# A minibinder against S-ribosylhomocysteine lyase, edit by edit

Target, bacterial S-ribosylhomocysteine lyase: MVKVESFELDHTKVKAPYVRKAGIKIGPKGDIVSKFDLRFVQPNKELLSDKGMHTLEHFLAGFMREKLDDVIDISPMGCKTGFYLTSFGDIDVKDIIEALEYSLSKVLEQEEIPAANELQCGSAKLHSLELAKSHAKQVLENGISDKFYVE

Starting binder, 90 residues: GIFDFQGYELLLEPEEDKENGVFRVYLWYIDPDTGEEKPVAIVTVETKDGENSYDVFFYDYAIPDFQDLEWYRFVTDKSDQLIDEYKANQ

Predicted starting complex, target first:
């Protein structure tokens, strides 16, 4: 019997920031959906702030789609160390990294938070442009790797 | 079974999940330097109205170029083959 636990990502052996292709779904009519981990900070060592992460989610929703044509969703990880991205198609990890680098650089230029109002957002007060920029700057300075394991 | 894909030695092992009505194929990479079997992916195959769908969960990227290859076509074809063989031997 094969143990399912042996197929879990070992978070003690990764080095953030990274992008990894976490999976692919192929539907019965041949549609492909790919899923990526966008890991911003080191698991079990750091967390993204709630306000910064929420603000980043709003920015990434738009900016990532400027470079990627078929994004289904970008959502924060429950562990607060990054985001998941799902897209139609089999997308190269390097293209995701380029889109993410572009998007985070654009965040550093922003003076307003998109859709941070009660009509368009369920938690309009849960935002911080300053924290979002701080996280974006940290990720860009550390560099985003396509090699998520150390050694 | 053991298969060669572009120089990588891969171990694929099918398992029937009767409770959920799916097959799972576990994929291991056999490291040529150490002989270690490293988990790479789980392929879940669901058949509906004679058509298959595949959910490939990538776990530990033990193969450096894995993300740049259309390996999923190889893996889904081999998964179908292994499932058919499994069923024929029941």
């Amino acid at each position: 019997m094969v143990k399912v636990e042996s197929f879990e990502l070992d978070h003690t052996k990764v080095k953030a920031p990274y992008v990894r292709k976490a999976g692919i779904k192929i539907g019965p009519k041949g549609d492909i959906v790919s899923k990526f981990d966008l890991r911003f900070v080191q698991p079990n060592k750091e967390l993204l702030s709630d306000k910064g992460m929420h603000t980043l989610e709003h920015f990434l929703a738009g900016f990532m789609r400027e470079k990627l044509d078929d994004v289904i969703d970008i959502s924060p990880m429950g562990c607060k160390t990054g985001f998941y991205l799902t897209s139609f198609g089999d997308i190269d990890v390097k293209d995701i990294i380029e889109a993410l680098e572009y998007s985070l650089s654009k965040v550093l230029e922003q003076e307003e938070i998109p859709a941070a109002n009660e009509l368009q957002c369920g938690s309009a007060k849960l935002h911080s442009l300053e924290l979002a920029k701080s996280h974006a700057k940290q990720v860009l300075e550390n560099g985003i790797s396509d090699k998520f394991y150390v050694e | 079974g053991i298969f060669d894909f572009q120089g990588y030695e891969l171990l694929l092992e099918p398992e029937e999940d009767k409770e959920n009505g799916v097959f799972r194929v576990y994929l291991w990479y056999i490291d040529p330097d150490t002989g270690e079997e490293k988990p790479v992916a789980i392929v879940t195959v669901e058949t509906k109205d004679g058509e298959n769908s595949y959910d490939v969960f990538f776990y530990d990227y033990a193969i450096p170029d894995f993300q740049d290859l259309e390996w999923y076509r190889f893996v889904t074809d081999k998964s179908d083959q292994l499932i058919d063989e499994y069923k024929a031997n029941q």

The site centered on a target strand running from R20 to G27. The binder's fifth strand lay alongside it, with Y54, V56 and F58 making backbone hydrogen bonds to target I26, I24 and A22. Binder Y26, W28, P39, I42 and Y59 gathered around target F7, while Y72, on the binder's helix, rested against target I24, I26 and D90.

All structures and outcomes here came from a structural model, and remain plausible predictions that no experiment has checked. Each mutant was compared with the baseline, the best design up to that point.

## 1. E51V/S53T/D60L

Taken as a set, E51V/S53T/D60L appeared to disfavor predicted binding. Binder S53 had touched target G27 and P28, E51 had grazed that proline, and D60, in the loop after the fifth strand, had leaned on target Y149. The mutant could not be placed reliably, so its contacts offered no explanation. The baseline stood.

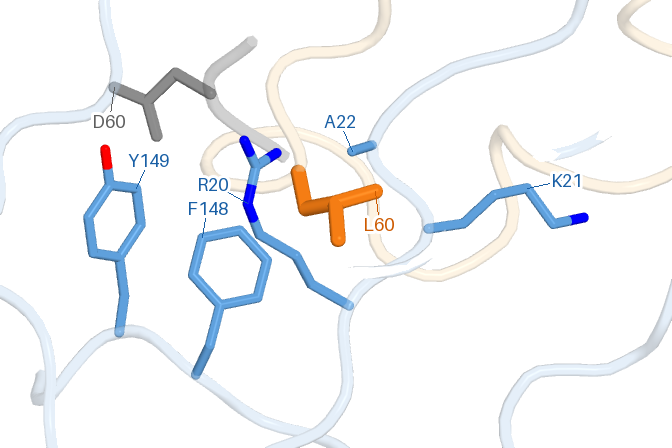
D60L, with the mutant laid onto the earlier pose, showing the old side chain in gray, the new in orange, and target residues including R20, K21 and Y149 in blue. The close-ups each come from a single predicted structure, whose polar contacts are dashed; the text follows the consensus of the predictions, so the two can differ.

## 2. F57E/D60Q

Consider F57E/D60Q, which greatly improved predicted binding and became the baseline. Binder position 57 stayed at the margin of target A22 and G23. Q60 kept the contact with target Y149 and also reached target D10, hydrogen-bonding to its backbone. Binder Y26, W28 and D55 gained contacts with target V4, K3 and K25, respectively. Glutamine is longer than aspartate and can donate hydrogen bonds, which may have suited this acidic target loop, although neither edit was tested alone.

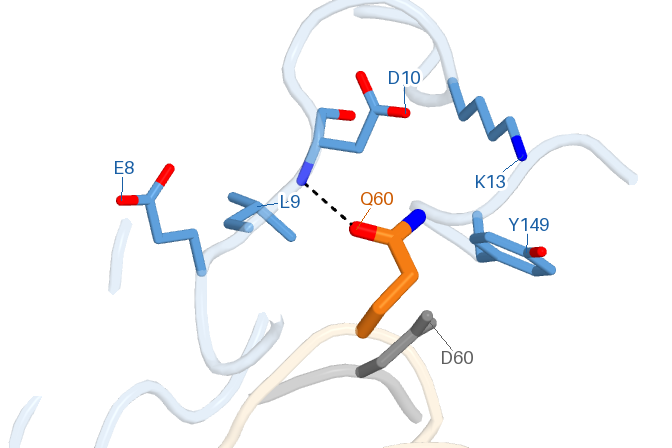
D60Q beside target E8, L9, D10, K13 and Y149.

## 3. L27M/Y54M/Y72A

Relative to the baseline, L27M/Y54M/Y72A made the modelled interaction weaker, and was dropped. Binder M54 preserved the contacts with target I26, and position 27 still only grazed target F7. The clearest change was on the helix: Y72 had hydrogen-bonded to target K21 and D90 and covered target I24 and I26, whereas alanine scarcely reached the surface. That loss was the likeliest cause.

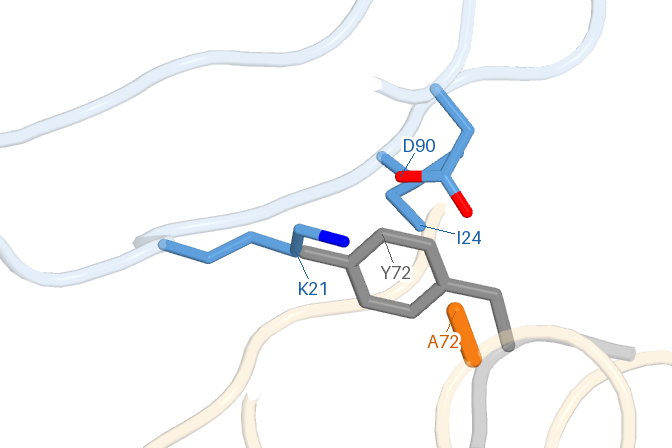
Y72A near target K21, I24 and D90, with the old binder laid onto the new pose.

## 4. P39F/V56I/Q67D

All told, the P39F/V56I/Q67D mutant was predicted to bind much as the baseline did, and was not kept. Binder D67 formed a salt bridge with target K21 in place of a backbone hydrogen bond. However, F39 held target F7 without S6, and I56 kept its backbone pairing with target I24 but no longer nestled against it. Gains and losses may have cancelled.

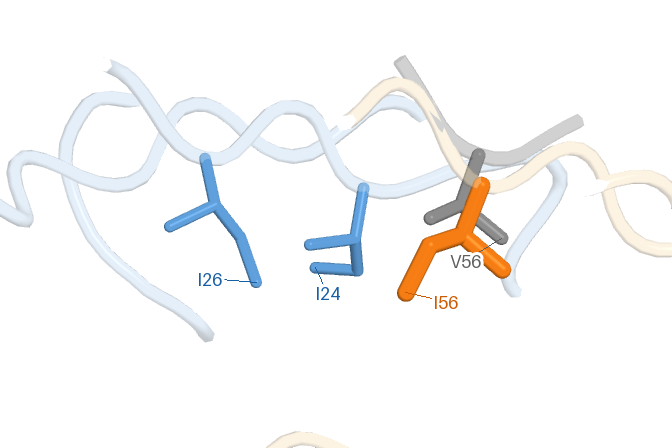
V56I beside target I24 and I26.

## 5. N52H

N52H rendered the binder neither more nor less potent in the model. On the binder's fifth strand, both asparagine and histidine merely brushed target G27 and P28, so the side chain probably had little to do. A salt bridge from binder D55 to target K25 disappeared without evident cost. N52 stayed.

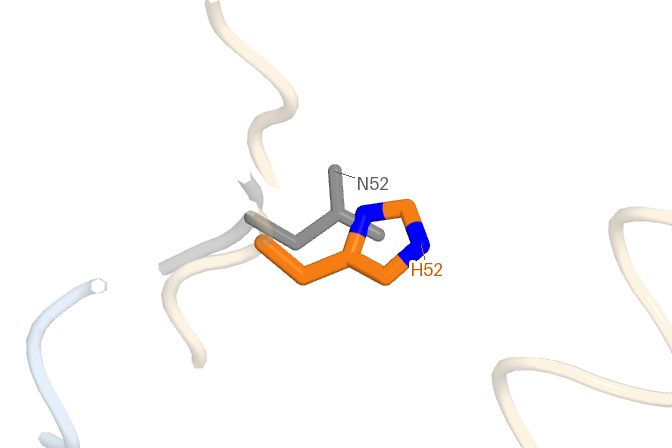
N52H, with no target residue close enough to be drawn.

## 6. L27V

For L27V, predicted affinity improved over the baseline, and the edit was carried forward. This position on the binder's third strand made only glancing contact with target F7, before and after, and Y72 even lost its contact with target I26. The contacts did not explain the gain. Valine favors strand conformations, so it may have steadied the segment carrying binder Y26 and W28.

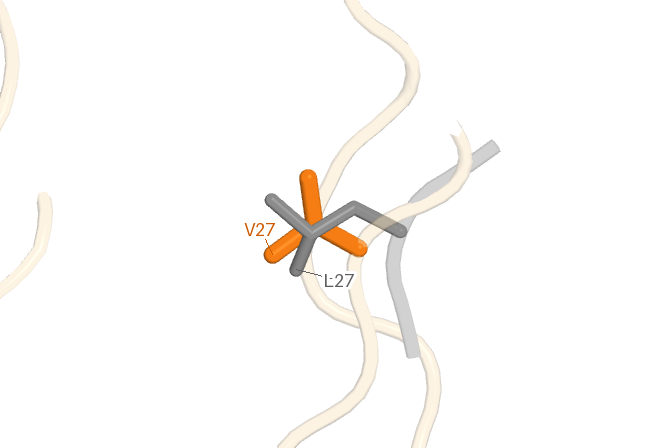
L27V, with no target residue near enough to appear.

## 7. Y59G

Taken on its own, Y59G appeared neutral for predicted binding, and was not adopted. The tyrosine, in a binder loop, had lain against target F7 and E8. Glycine gave up most of that contact, and binder F58 slipped off target I24. The ring at 59 was apparently dispensable, a reminder that touching the target need not mean contributing much.

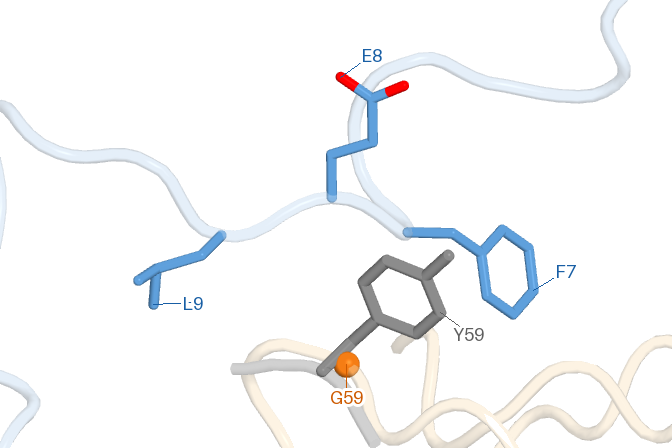
Y59G beside target F7, E8 and L9.

## 8. Y54E/D68P

Consider Y54E/D68P, which sharply worsened predicted binding and was discarded. Binder Y54 had covered target I26, while loop residue D68 had hardly met target D90. No reliable arrangement emerged for the mutant. A charge beside a hydrophobic isoleucine could have been costly, as could a proline restricting the loop.

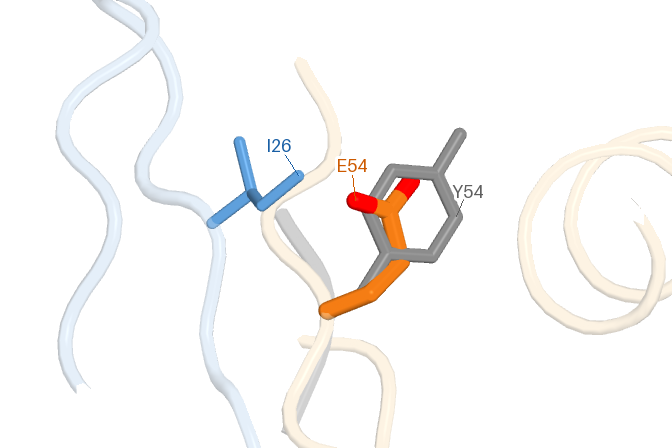
Y54E beside target I26.

## 9. E13V/S53W/Y59V

Relative to the baseline, E13V/S53W/Y59V made the computed interaction neither stronger nor weaker. Binder V13 settled against target V2, and W53 extended from target G27 to P28. Meanwhile V59 kept target F7 but lost E8, and binder W28 and E37 let go of target K3. The added hydrophobic contact at the edges brought no net benefit, and the baseline remained.

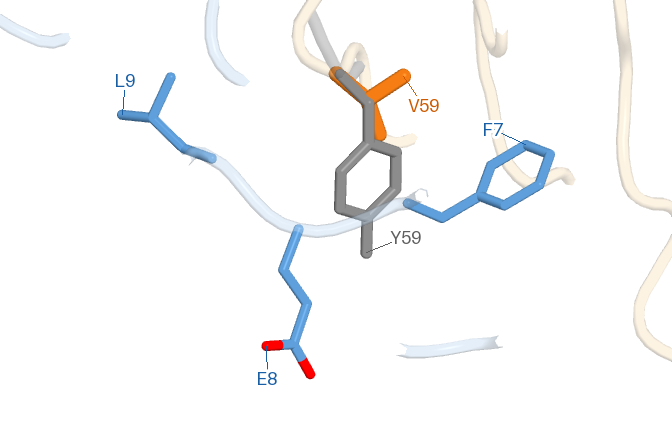
Y59V beside target F7, E8 and L9.

## 10. Y54I

All told, the Y54I mutant was predicted to bind far more weakly, so Y54 stayed. The backbone hydrogen bond to target I26 survived, but the side-chain contact did not, and binder Y72 lost its hydrogen bond to target D90. Hydrophobicity alone was evidently insufficient. Tyrosine and methionine had both reached target I26, which suggested that isoleucine was too short or awkwardly branched.

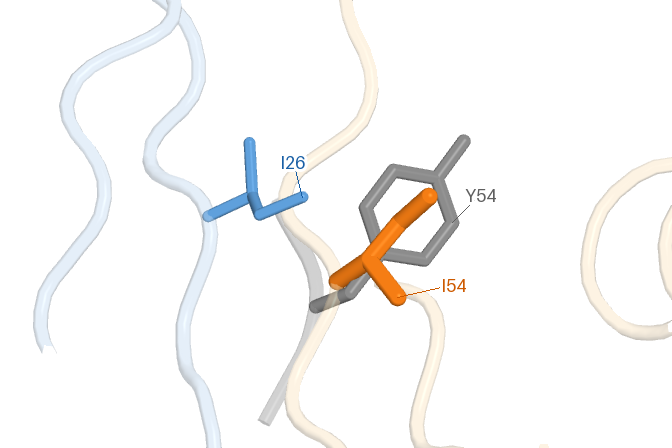
Y54I beside target I26.

## 11. F58V/Y72R

F58V/Y72R rendered the binder much less potent in the model, and was rejected. Binder V58 retained the backbone hydrogen bonds but no longer covered target G23 and I24. R72 formed a salt bridge with target D90 and touched target I24 and I26, yet lost the hydrogen bond to target K21. The smaller side chain at 58, a positive charge near that lysine, or both may have been responsible.

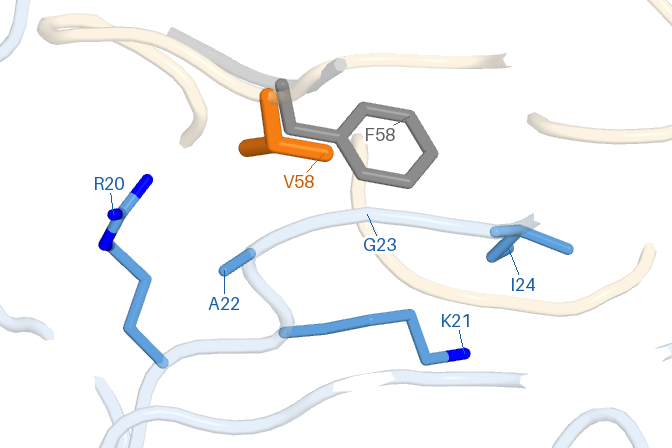
F58V along the target strand from R20 to I24.

## 12. E15K/E51Y/E57R

For E15K/E51Y/E57R, expected affinity showed no real departure from the baseline, which was retained. Binder K15 had no steady partner, Y51 loosened the contact with target P28, and R57 remained peripheral to target A22 and G23. Binder Y59 gained a hydrogen bond to the backbone of target F7. Charge at these outlying positions seemed to matter little.

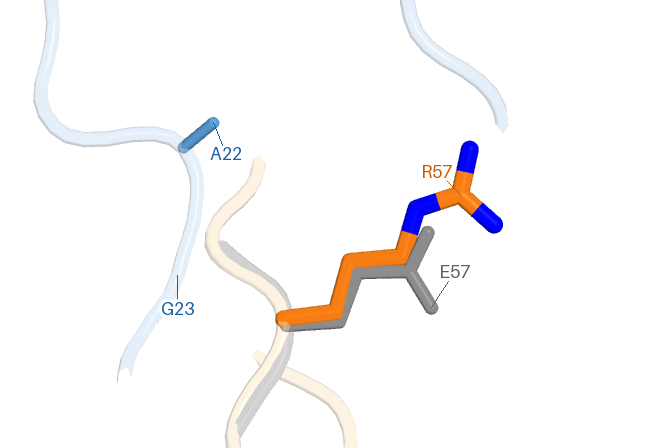
E57R beside target A22 and G23.

## 13. V27L/L69Y

Taken together, V27L/L69Y appeared to disfavor predicted binding strongly, and was set aside. On the binder's helix, L69 had skimmed target I32, whereas tyrosine found no stable contact. Binder W28 and E37 also lost target K3. Undoing the favorable L27V probably explained part of the decline, but the share due to the bulkier Y69 was not isolated.

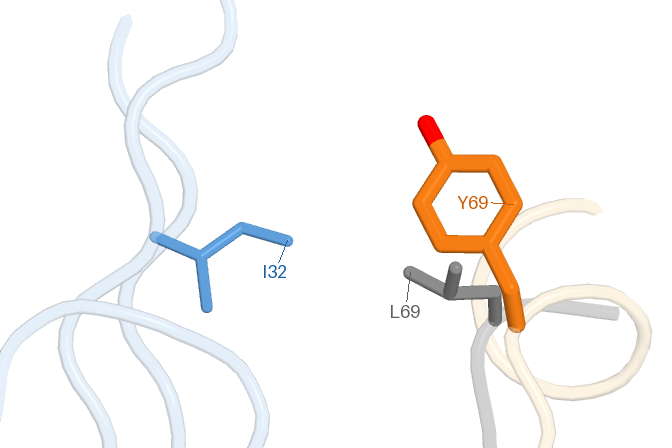
L69Y near target I32.

## 14. Y59E

Consider Y59E, which tended to leave predicted binding alone and was not taken up. Binder E59 still touched target F7 but no longer target E8, perhaps because like charges repel. As with glycine, removing the ring carried no clear penalty.

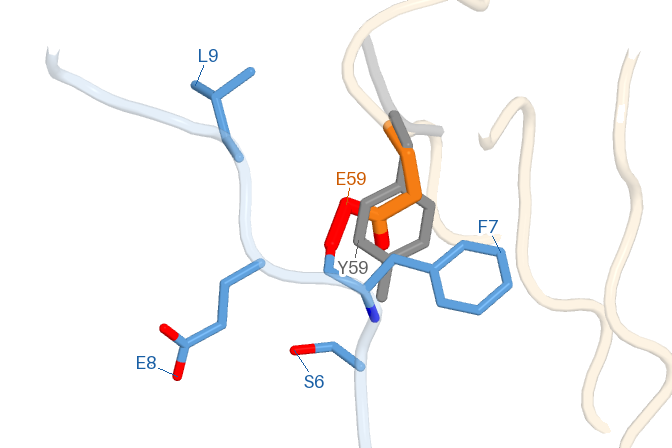
Y59E beside target S6, F7, E8 and L9.

## 15. V56I/Y59F/D68N

Relative to the baseline, V56I/Y59F/D68N made the predicted interaction stronger, and all three edits were carried forward. Binder I56 kept only its backbone bond to target I24, F59 preserved the contacts with target F7 and E8, and Q60 gained a hydrogen bond to the backbone of target E8. N68 remained just within reach of target D90, where removing a negative charge may have eased repulsion. No single edit could be credited.

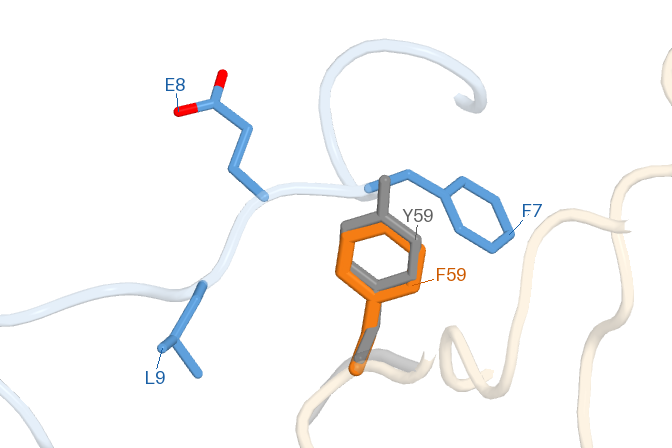
Y59F beside target F7, E8 and L9.

## 16. E51W/Y72S

All told, the E51W/Y72S mutant was expected to bind more weakly, and the baseline held. Binder W51 made less contact with target P28 than glutamate had. S72 lost the hydrogen bonds to target K21 and D90 and hardly reached target I24. This echoed the mutant containing Y72A and pointed to a need for tyrosine's length and hydroxyl, though both mutants carried other edits.

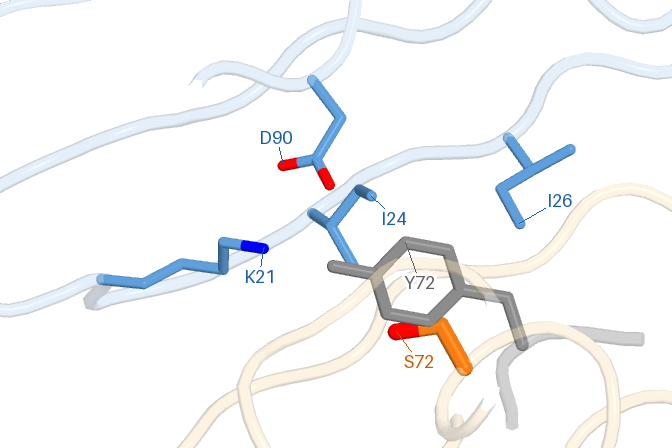
Y72S near target K21, I24, I26 and D90.

## 17. E13A

E13A left the binder's computed potency about the same, and was not kept. On the binder's second strand, E13 had formed a salt bridge with target K3, while alanine only brushed target V2. Binder W28 exchanged target S6 for V2. Exposed salt bridges often contribute little because water competes for both charges, which may have applied here.

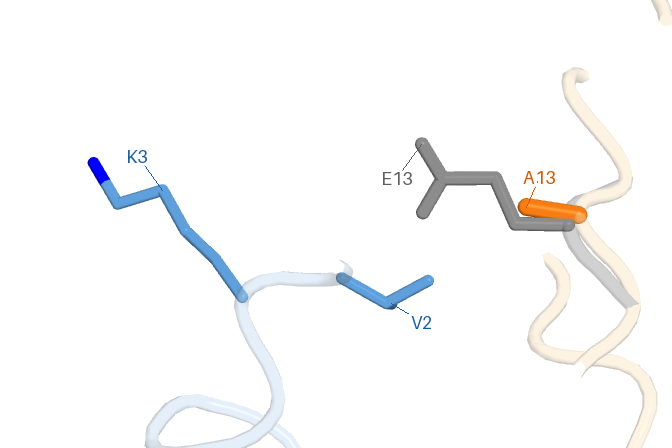
E13A near target V2 and K3.

## 18. W28Y/F58W/F59K

For W28Y/F58W/F59K, predicted affinity declined from the baseline, and the edits were dropped. Binder W28 had spanned target K3, S6 and F7, but tyrosine reached only F7. W58 kept its backbone bonds but fitted less closely against target A22, and K59 lost target E8. The salt bridges from binder E13 and E37 to target K3 also vanished. Since position 59 had tolerated varied side chains, the edits at 28 and 58 were the stronger suspects.

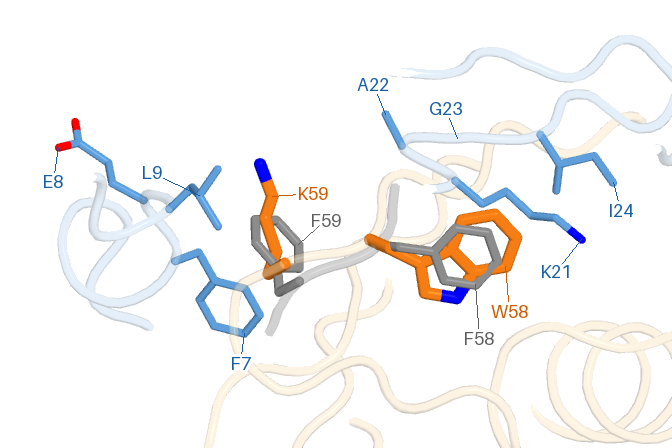
F58W and F59K beside target F7 to L9 and K21 to I24.

## What this target wants from a binder

The best design was mutant 15, which carried L27V/V56I/F57E/Y59F/D60Q/D68N and was predicted to bind far better than the start.

Final binder: GIFDFQGYELLLEPEEDKENGVFRVYVWYIDPDTGEEKPVAIVTVETKDGENSYDIEFFQYAIPDFQNLEWYRFVTDKSDQLIDEYKANQ

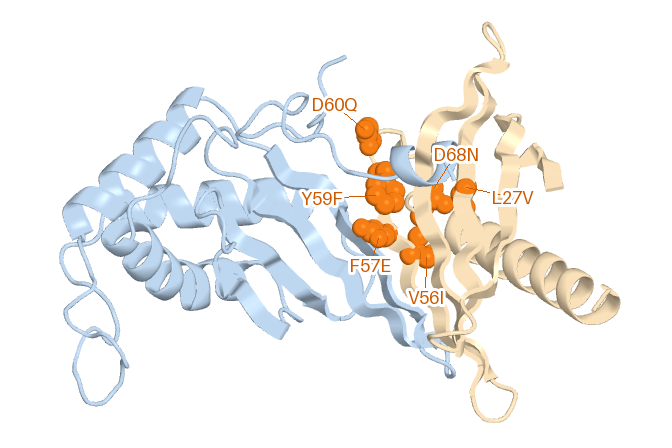
The whole final complex, with the target in pale blue, the binder in pale orange and side chains that differ from the start as orange spheres.

The predictions favored a binder strand paired through positions 54, 56 and 58 with target I26, I24 and A22. Backbone pairing alone seemed insufficient: the best design laid Y54 over target I26 and F58 across target K21 to I24, while Y72 combined a ring against target I24 with hydrogen bonds to target K21 and D90. Of these three, only position 54 was tested singly.

Around target F7, the favored designs kept a hydrophobic cluster of binder Y26, W28, P39 and I42, with valine preferred to leucine at 27. Neutral amides at binder 60 and 68, near acidic target residues, accompanied predicted gains, though always alongside other edits. Binder positions 13, 52 and 59 tolerated change.

The predictions argued against isoleucine at binder 54 and, less directly, against a charge there, small side chains at 72, replacing W28 or F58, and tyrosine at 69.